# Fitting a nanobody to a chelicerate Ig-like domain

How does a binder fit a surface where oily, aromatic and charged side chains sit side by side? Covering the nonpolar patches can favor binding, but burying a polar group without a partner costs energy. This site, on an Ig-like domain-containing protein from Chelicerata, poses that problem across both strands and loops.

Target sequence: MNLPCDIQSTIPDDEVYLVLWYKDEIAMPIYSLDARRGKLGQARHASSEELTGRSFFSAKEHPAVLQIDRISLDDEGIYRCRVDFKKARTRHSAILVTVVGK

Starting nanobody: QVQLVQSGGGLVQAGGSLRLSCAASVRLSDLALMGWYRQAPGKQRELVADINDEGNPLYADSGKGRFTISRDNAKNTVYLQMNRLKPEDTAVYYCHALPKSDLRSSAWGQGTQVTVSS

Here is the predicted structure of the unmutated complex.
Amino acid sequence: MNLPCDIQSTIPDDEVYLVLWYKDEIAMPIYSLDARRGKLGQARHASSEELTGRSFFSAKEHPAVLQIDRISLDDEGIYRCRVDFKKARTRHSAILVTVVGK
Amino acid sequence: QVQLVQSGGGLVQAGGSLRLSCAASVRLSDLALMGWYRQAPGKQRELVADINDEGNPLYADSGKGRFTISRDNAKNTVYLQMNRLKPEDTAVYYCHALPKSDLRSSAWGQGTQVTVSS
């Protein structure tokens, strides 16, 4: 399963410094990309216990993508991507995931 | 461990205003996000507003245009100014923070009741 998130700024010479993924109304992020101390290639990635070993946020694509493997019914819900930029306003988006065939 | 102490809240008539406060046990510069969630009886806890370490706010639709989040770095405190309150704003309001050291390590305030009478 691939969840898109646009991390390109509308402002020239701007940088993404934080990407947070949420599921449903849970306040703790399920995935984080922390670029506050460097470039996107040196950013720190972390995931929740539920996603450990089966998730990765790829910033190499346009739009960037959260990849989640081995999908089950427990993975359905609303996924929210939050992108903090150094200059531009915080961007957020939401994706409804429905798991079918079960 | 980040500790959050809330103040403010109470009973107010519809159309009134309240200001909620949340003091952190650490410098606000050590927090990536700080903000407010609320939970009405029988409902899920939902985001109200937060503010990042650059001072950029994010507002949920429910309070957009009526609520303002701000921070005072000298006091390690974040404020939620709530104007034109509606009975639908009645809930327990919780301060929330994400430490920079571990973005998955949530800290929560004790909760404060806001009651808006018609």
């Amino acid at each position: 399963m691939n969840l898109p998130c646009d991390i390109q700024s509308t402002i020239p010479d701007d940088e993404v410094y934080l990407v947070l993924w949420y599921k449903d109304e849970i306040a703790m992020p399920i995935y984080s990309l922390d670029a506050r101390r460097g470039k996107l290639g040196q950013a720190r990635h972390a995931s929740s216990e539920e996603l450990t070993g089966r998730s990765f946020f790829s910033a190499k694509e346009h739009p960037a993508v959260l990849q989640i493997d081995r999908i089950s019914l427990d993975d359905e819900g609303i996924y929210r991507c939050r992108v903090d930029f150094k200059k531009a306003r915080t961007r957020h988006s939401a994706i409804l995931v429905t798991v079918v065939g079960k | 461990q980040v500790q959050l102490v809330q103040s403010g809240g109470g009973l107010v008539q519809a159309g009134g205003s309240l200001r909620l406060s949340c003091a952190a046990s650490v410098r606000l510069s050590d927090l990536a996000l700080m903000g407010w969630y609320r939970q009405a009886p029988g409902k899920q806890r939902e985001l109200v507003a937060d503010i990042n370490d650059e001072g950029n706010p994010l507002y949920a639709d429910s309070g957009k245009g009526r609520f303002t989040i701000s921070r005072d770095n000298a006091k390690n405190t974040v404020y939620l100014q709530m104007n034109r309150l509606k009975p639908e704003d009645t809930a327990v309001y919780y301060c929330h923070a994400l430490p920079k050291s571990d973005l998955r390590s949530s800290a929560w305030g004790q909760g404060t009741q806001v009651t808006v009478s018609s």

All structures and binding effects here come from computation, not measurement. Numbering runs sequentially along each chain rather than by an antibody scheme. Every edit is to the binder, and each variant is compared with the baseline, the best design so far.

## CDR2 and the target's polar edge

Q: Binder Asn56 only grazes target Phe85, Ala88 and Thr90. Does N56R improve binding, or is it a liability?

A: Neither; it is predicted to be neutral and is not kept. Arg56 lies against target Lys87 and hydrogen-bonds to the backbone there and at Lys86. These bonds may merely replace bonds to water.

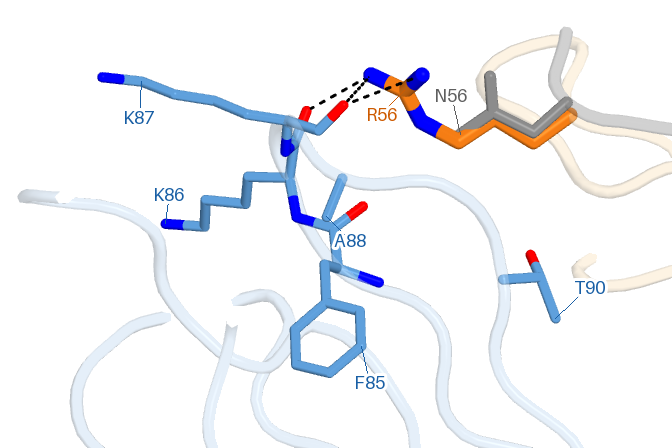
N56R near target Lys86, Lys87 and Thr90, with the old side chain gray, the new one orange and target residues blue. In every panel, a dashed line is a polar contact in that particular model; a bond that most other predictions lack is treated as absent in the text.

Q: Binder Asp50 forms a salt bridge with target Arg82, while Asn56 skims the target. I'm curious: does D50V+N56D leave the target bound more firmly than the baseline does?

A: No, far less firmly, by prediction. No reliable pose emerges, so new contacts are unknown. Losing the salt bridge is a plausible cause, but Asp56 may share the blame.

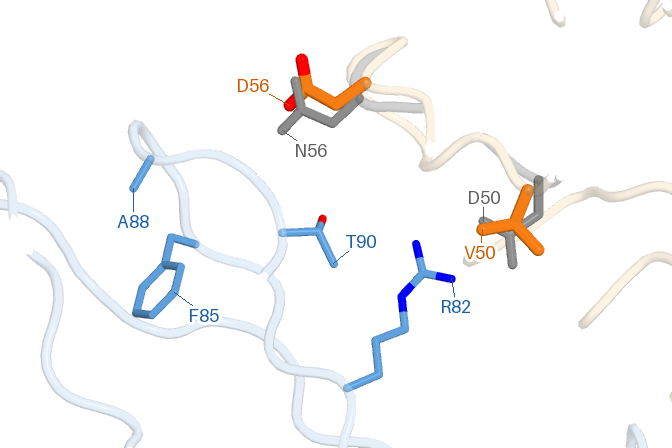
D50V+N56D overlaid on the baseline pose, near target Arg82, Phe85 and Thr90.

Q: Binder Glu54 rests against target Tyr17, and Asn56 still makes little contact. How would binding shift with E54R+N56S?

A: It is predicted to strengthen, and this becomes the baseline. Arg54 touches target Tyr17 and Lys86, while Ser56 hydrogen-bonds to Thr90, including its backbone. A short hydroxyl side chain may fit well here, though either edit could supply the gain.

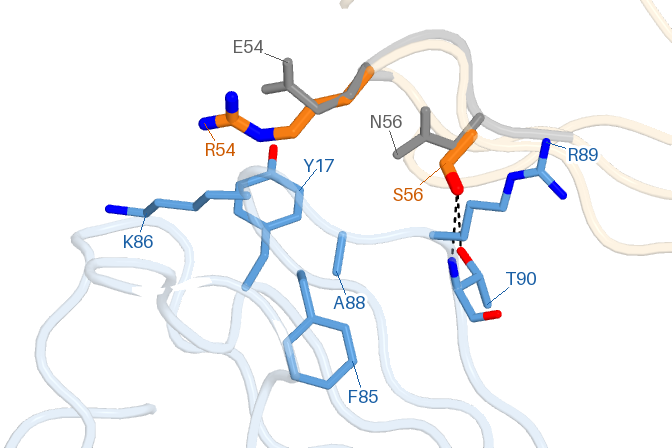
E54R+N56S beside target Tyr17, Lys86 and Thr90.

## CDR3 and its neighbors across the strands

Q: Binder Leu33, in CDR1, contacts target Arg82. Arg104, in CDR3, touches target Met28 and hydrogen-bonds to the Ser47 backbone. Would L33I+R104F hurt the binder's grip?

A: No, the modelled grip improves, and both edits are carried forward. Ile33 still meets Arg82, while Phe104 spreads over target Pro29 through Ser32 and Ala46 through Ser48. This uncharged patch may prefer a neutral side chain, although Ile33 could also contribute.

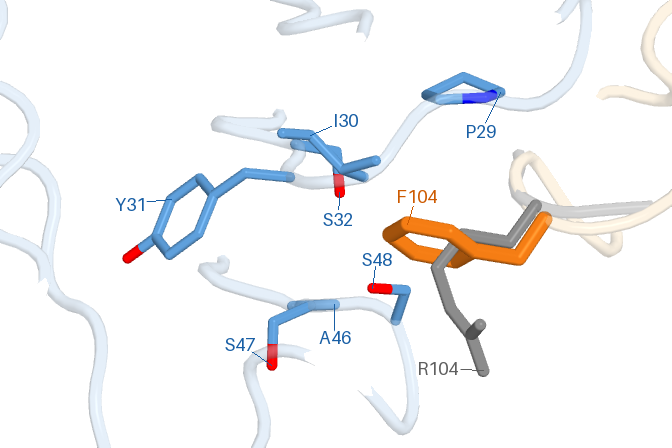
R104F among target Pro29, Tyr31, Ser32 and Ser47.

Q: Binder Lys100 lies against target Arg36 and makes a backbone hydrogen bond to it. In which direction does K100W shift affinity?

A: Upward; predicted affinity rises, giving a new baseline. Trp100 spans target Tyr17, Leu18, Asp34 and Arg36, and binder Asn52 picks up hydrogen bonds to target Tyr17 and Thr90. The broad indole ring probably covers surface that lysine leaves open.

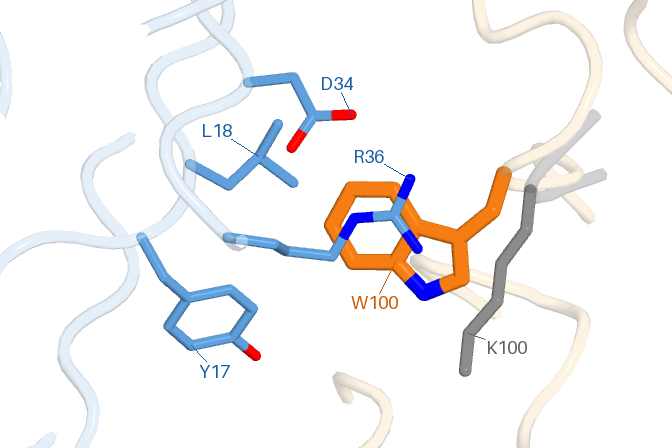
K100W with target Tyr17, Leu18, Asp34 and Arg36.

Q: Binder Leu98 sits on target Pro29, and Phe104 covers the patch around Tyr31 and Ser47. What does L98T+F104Q do to the strength of the complex?

A: Nothing notable in the prediction, so the baseline stands. Thr98 has no stable contact, while Gln104 hydrogen-bonds to target Ser32 and touches Ala46 and Ser47. Either the new bond offsets the lost packing, or that packing matters little.

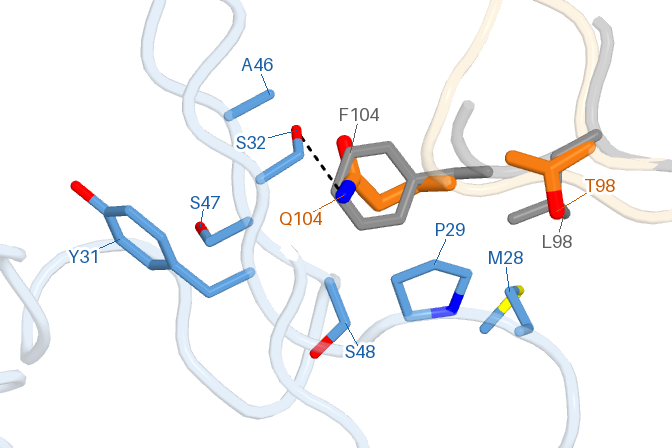
L98T+F104Q near target Pro29, Ser32, Ala46 and Ser47.

Q: Starting again from binder Leu98 on target Pro29 and Phe104 on its broad patch, is L98F+F104I a help or a liability?

A: It is a predicted liability. Phe98 adds contact with target Tyr22, and Ile104 covers less of the patch. Binder Asn52 also loses its packing on target Asp84 and its bond to Thr90. A ring at 98 may shift the binder's seating, but the edits are not separated.

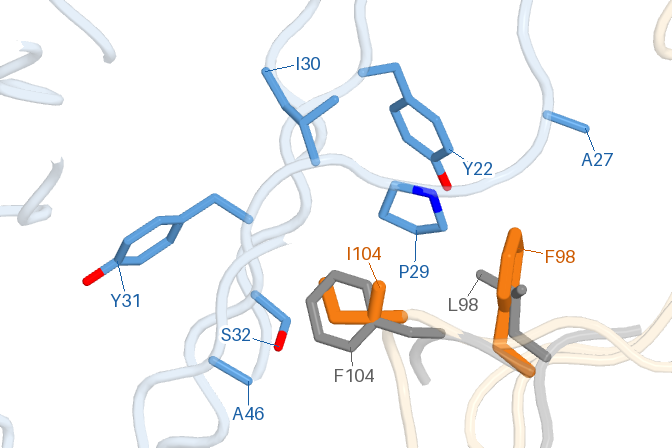
F104I+L98F with target Tyr22, Pro29, Tyr31 and Ala46.

Q: Binder Phe104 touches target Met28 through Ser32 and Ala46 through Ser48. Does F104V alone hold the target more firmly than the baseline does?

A: No, about as firmly in the model, and Phe104 stays. Val104 reaches only Ala46 through Ser48, while binder Ile33 and Leu103 gain contact with target Leu18. The ring seems dispensable, perhaps because other residues compensate.

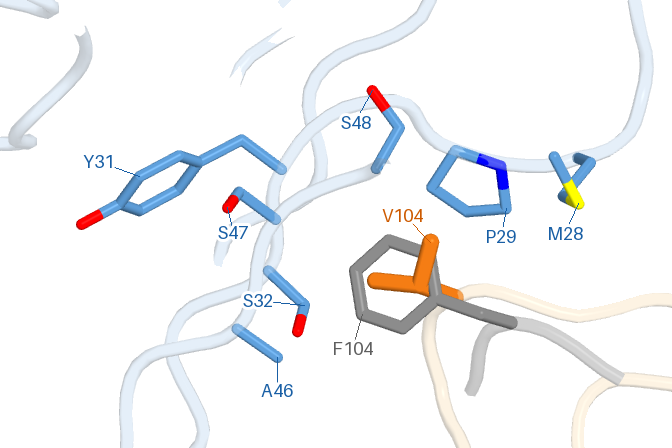
F104V near target Tyr31, Ala46, Ser47 and Ser48.

Q: Binder Asp53, in CDR2, hydrogen-bonds to target Tyr17, and Phe104 fills its usual patch. How would binding respond to D53S+F104L?

A: It is not expected to shift, and the baseline remains. Ser53 preserves the Tyr17 bond, and Leu104 touches target Pro29, Tyr31, Ala46 and Ser47. Each replacement appears to do enough of the old job.

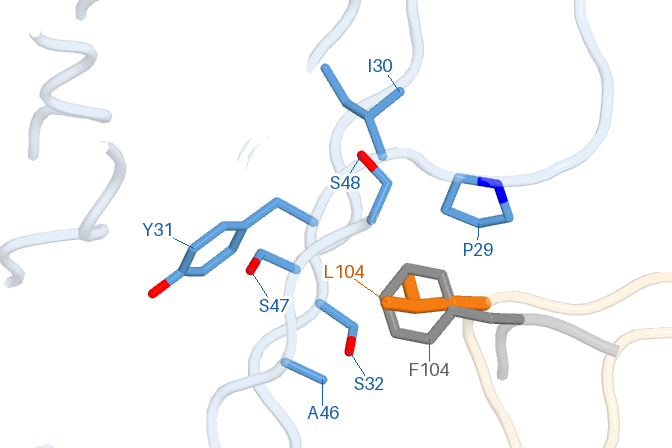
F104L among target Pro29, Tyr31, Ala46 and Ser47.

Q: Binder Leu98 meets target Pro29, with Phe104 on the adjoining patch. Would L98W+F104M hurt the grip?

A: Yes, computed binding weakens. Met104 retains most of the phenylalanine's contacts and Trp98 reaches target Tyr22, but binder His96 leaves target Ala27, and Asn52 and Leu58 leave Thr90. Since position 104 tolerates several substitutes, bulk at 98 is the likelier culprit, here and with Phe98.

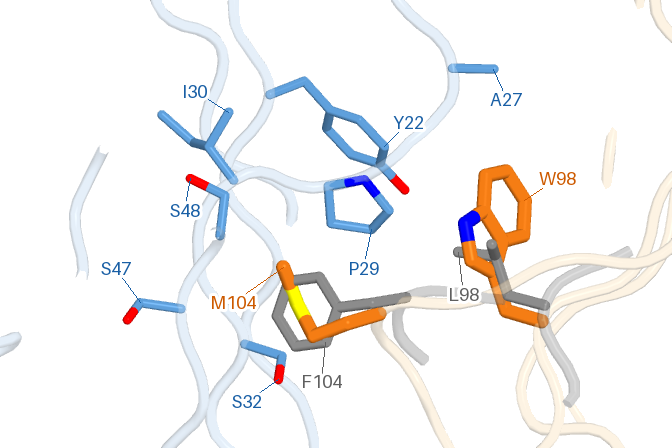
F104M+L98W with target Tyr22, Ala27, Pro29 and Ser47.

## Around target Tyr17 and Arg36

Q: Binder Trp100 spans target Tyr17, Leu18, Asp34 and Arg36, while Ser106 brushes Ala27 and Met28. Which way does W100L+S106G move affinity?

A: Downward; predicted affinity drops. Leu100 contacts only Arg36, Gly106 grazes Met28, and binder Asn52 loses its bonds to target Tyr17 and Thr90. Leucine is probably too small to span the site, though glycine may also loosen the loop.

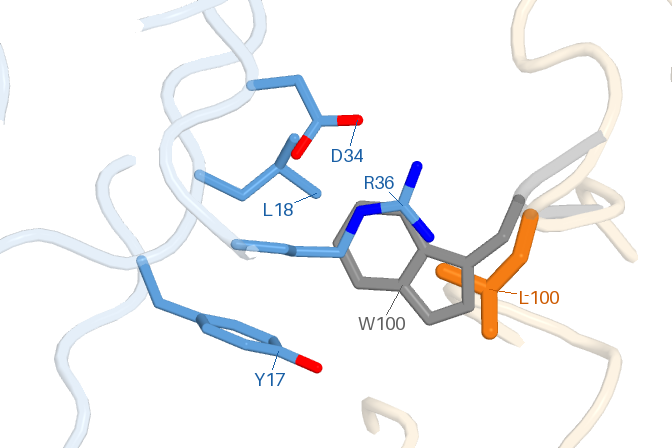
W100L beside target Tyr17, Leu18, Asp34 and Arg36.

Q: Binder Asp53 hydrogen-bonds to target Tyr17. What does D53R do to the complex?

A: It weakens the modelled complex. Arg53 gives up the bond and sits close to target Arg36, where like charges probably repel. Binder Arg54 trades its Tyr17 contact for bonds to the target backbone from Phe85 to Lys87, apparently without making up the loss.

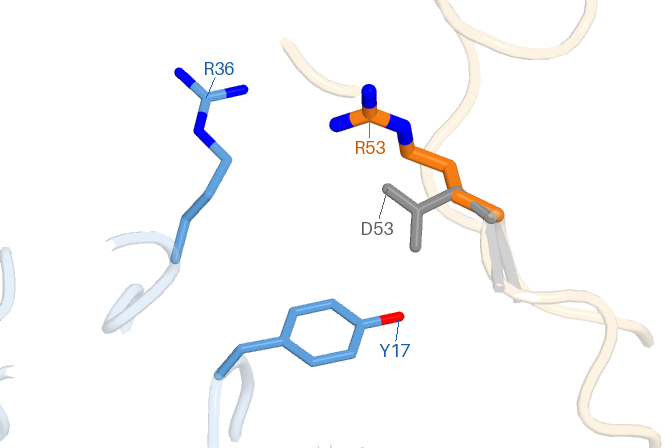
D53R with target Tyr17 and Arg36.

Q: Binder Trp100 reaches from target Tyr17 and Leu18 to Asp34 and Arg36. Does W100H improve binding, or is it a liability?

A: It is a liability in the prediction. His100 touches and hydrogen-bonds to Arg36 but misses the other residues, and binder Asn52 again loses its bonds to target Tyr17 and Thr90. This single edit suggests that a small, polar ring cannot replace the indole's coverage.

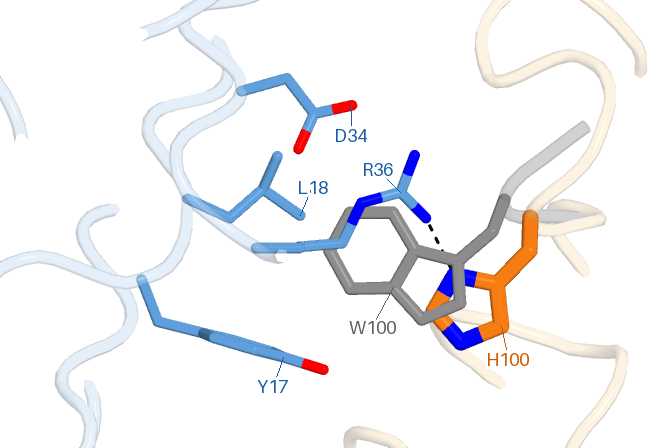
W100H near target Tyr17, Leu18, Asp34 and Arg36.

Q: Binder Trp100 covers that same site, while Ser101 has no lasting target contact. Would W100V+S101R leave the target more firmly bound?

A: No, it is expected to bind less firmly. Val100 makes only a backbone hydrogen bond to target Arg36, Arg101 finds no steady partner, and the same Asn52 bonds disappear. The result fits a need for tryptophan's reach, though Arg101 is not tested alone.

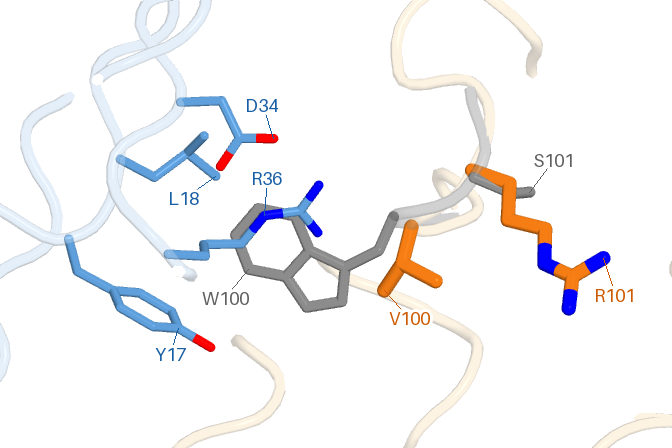
W100V+S101R with target Tyr17, Leu18, Asp34 and Arg36.

Q: Binder Arg54 lies against target Tyr17 and Lys86. How would binding shift with R54V?

A: Predicted binding holds steady, and Arg54 stays. Val54 keeps only the Tyr17 contact, so positive charge seems unnecessary. The earlier gain from E54R+N56S may therefore come from Ser56 or from removing glutamate.

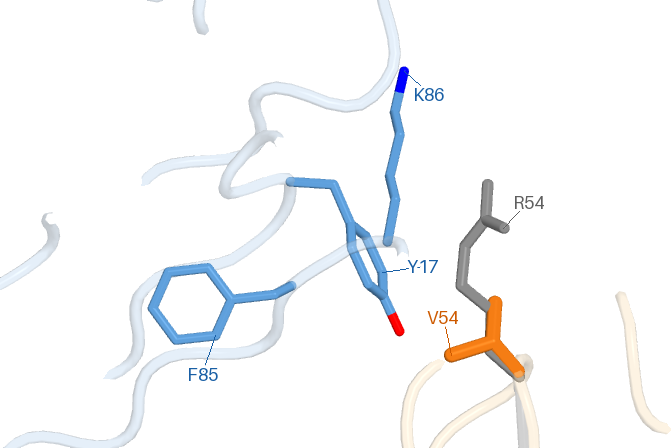
R54V beside target Tyr17, Phe85 and Lys86.

## Around target Arg82 and Asp84

Q: Binder Ile33 contacts target Arg82, and Asn52 hydrogen-bonds to target Tyr17, Asp84 and Thr90. Would I33T+N52F hurt the grip?

A: Yes, it weakens computed binding. Thr33 only skims target Leu20 and Tyr22. Phe52 rests on Arg82, Asp84 and Thr90, but its ring cannot replace the amide's hydrogen bonds. Covering Asp84 without a polar partner is probably costly, though Thr33 may contribute.

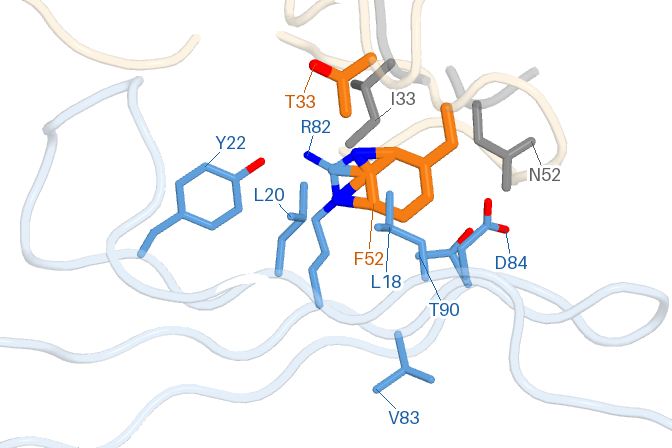
N52F+I33T among target Leu20, Tyr22, Arg82, Asp84 and Thr90.

## What the target wants

The best design carries L33I+E54R+N56S+K100W+R104F. It has a confidently modelled interface and is predicted to bind far better than the start.

Final sequence: QVQLVQSGGGLVQAGGSLRLSCAASVRLSDLAIMGWYRQAPGKQRELVADINDRGSPLYADSGKGRFTISRDNAKNTVYLQMNRLKPEDTAVYYCHALPWSDLFSSAWGQGTQVTVSS

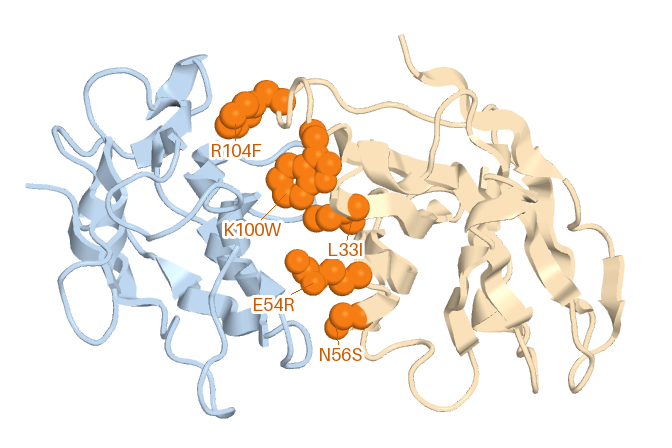
The whole final complex, with the target pale blue, the binder pale orange and side chains that differ from the start as orange spheres.

The predictions most clearly favor tryptophan at binder position 100, spanning target Tyr17, Leu18, Asp34 and Arg36. They also favor a polar CDR2: Asp50 paired with target Arg82, Asn52 bonded to Tyr17, Asp84 and Thr90, Asp or Ser at 53 bonded to Tyr17, and Ser56 bonded to Thr90. The evidence for positions 50, 52 and 56 rests on paired edits, as does that for Ile33 against target Arg82.

Binder position 104 accepts varied uncharged side chains, and 54 accepts arginine or valine. Binder Tyr37, His96 and Trp108 surround target Ala27 but are untested. The predictions argue against smaller residues at 100, arginine at 53 and, less certainly, large aromatics at 98 or nonpolar replacements at 50 and 52.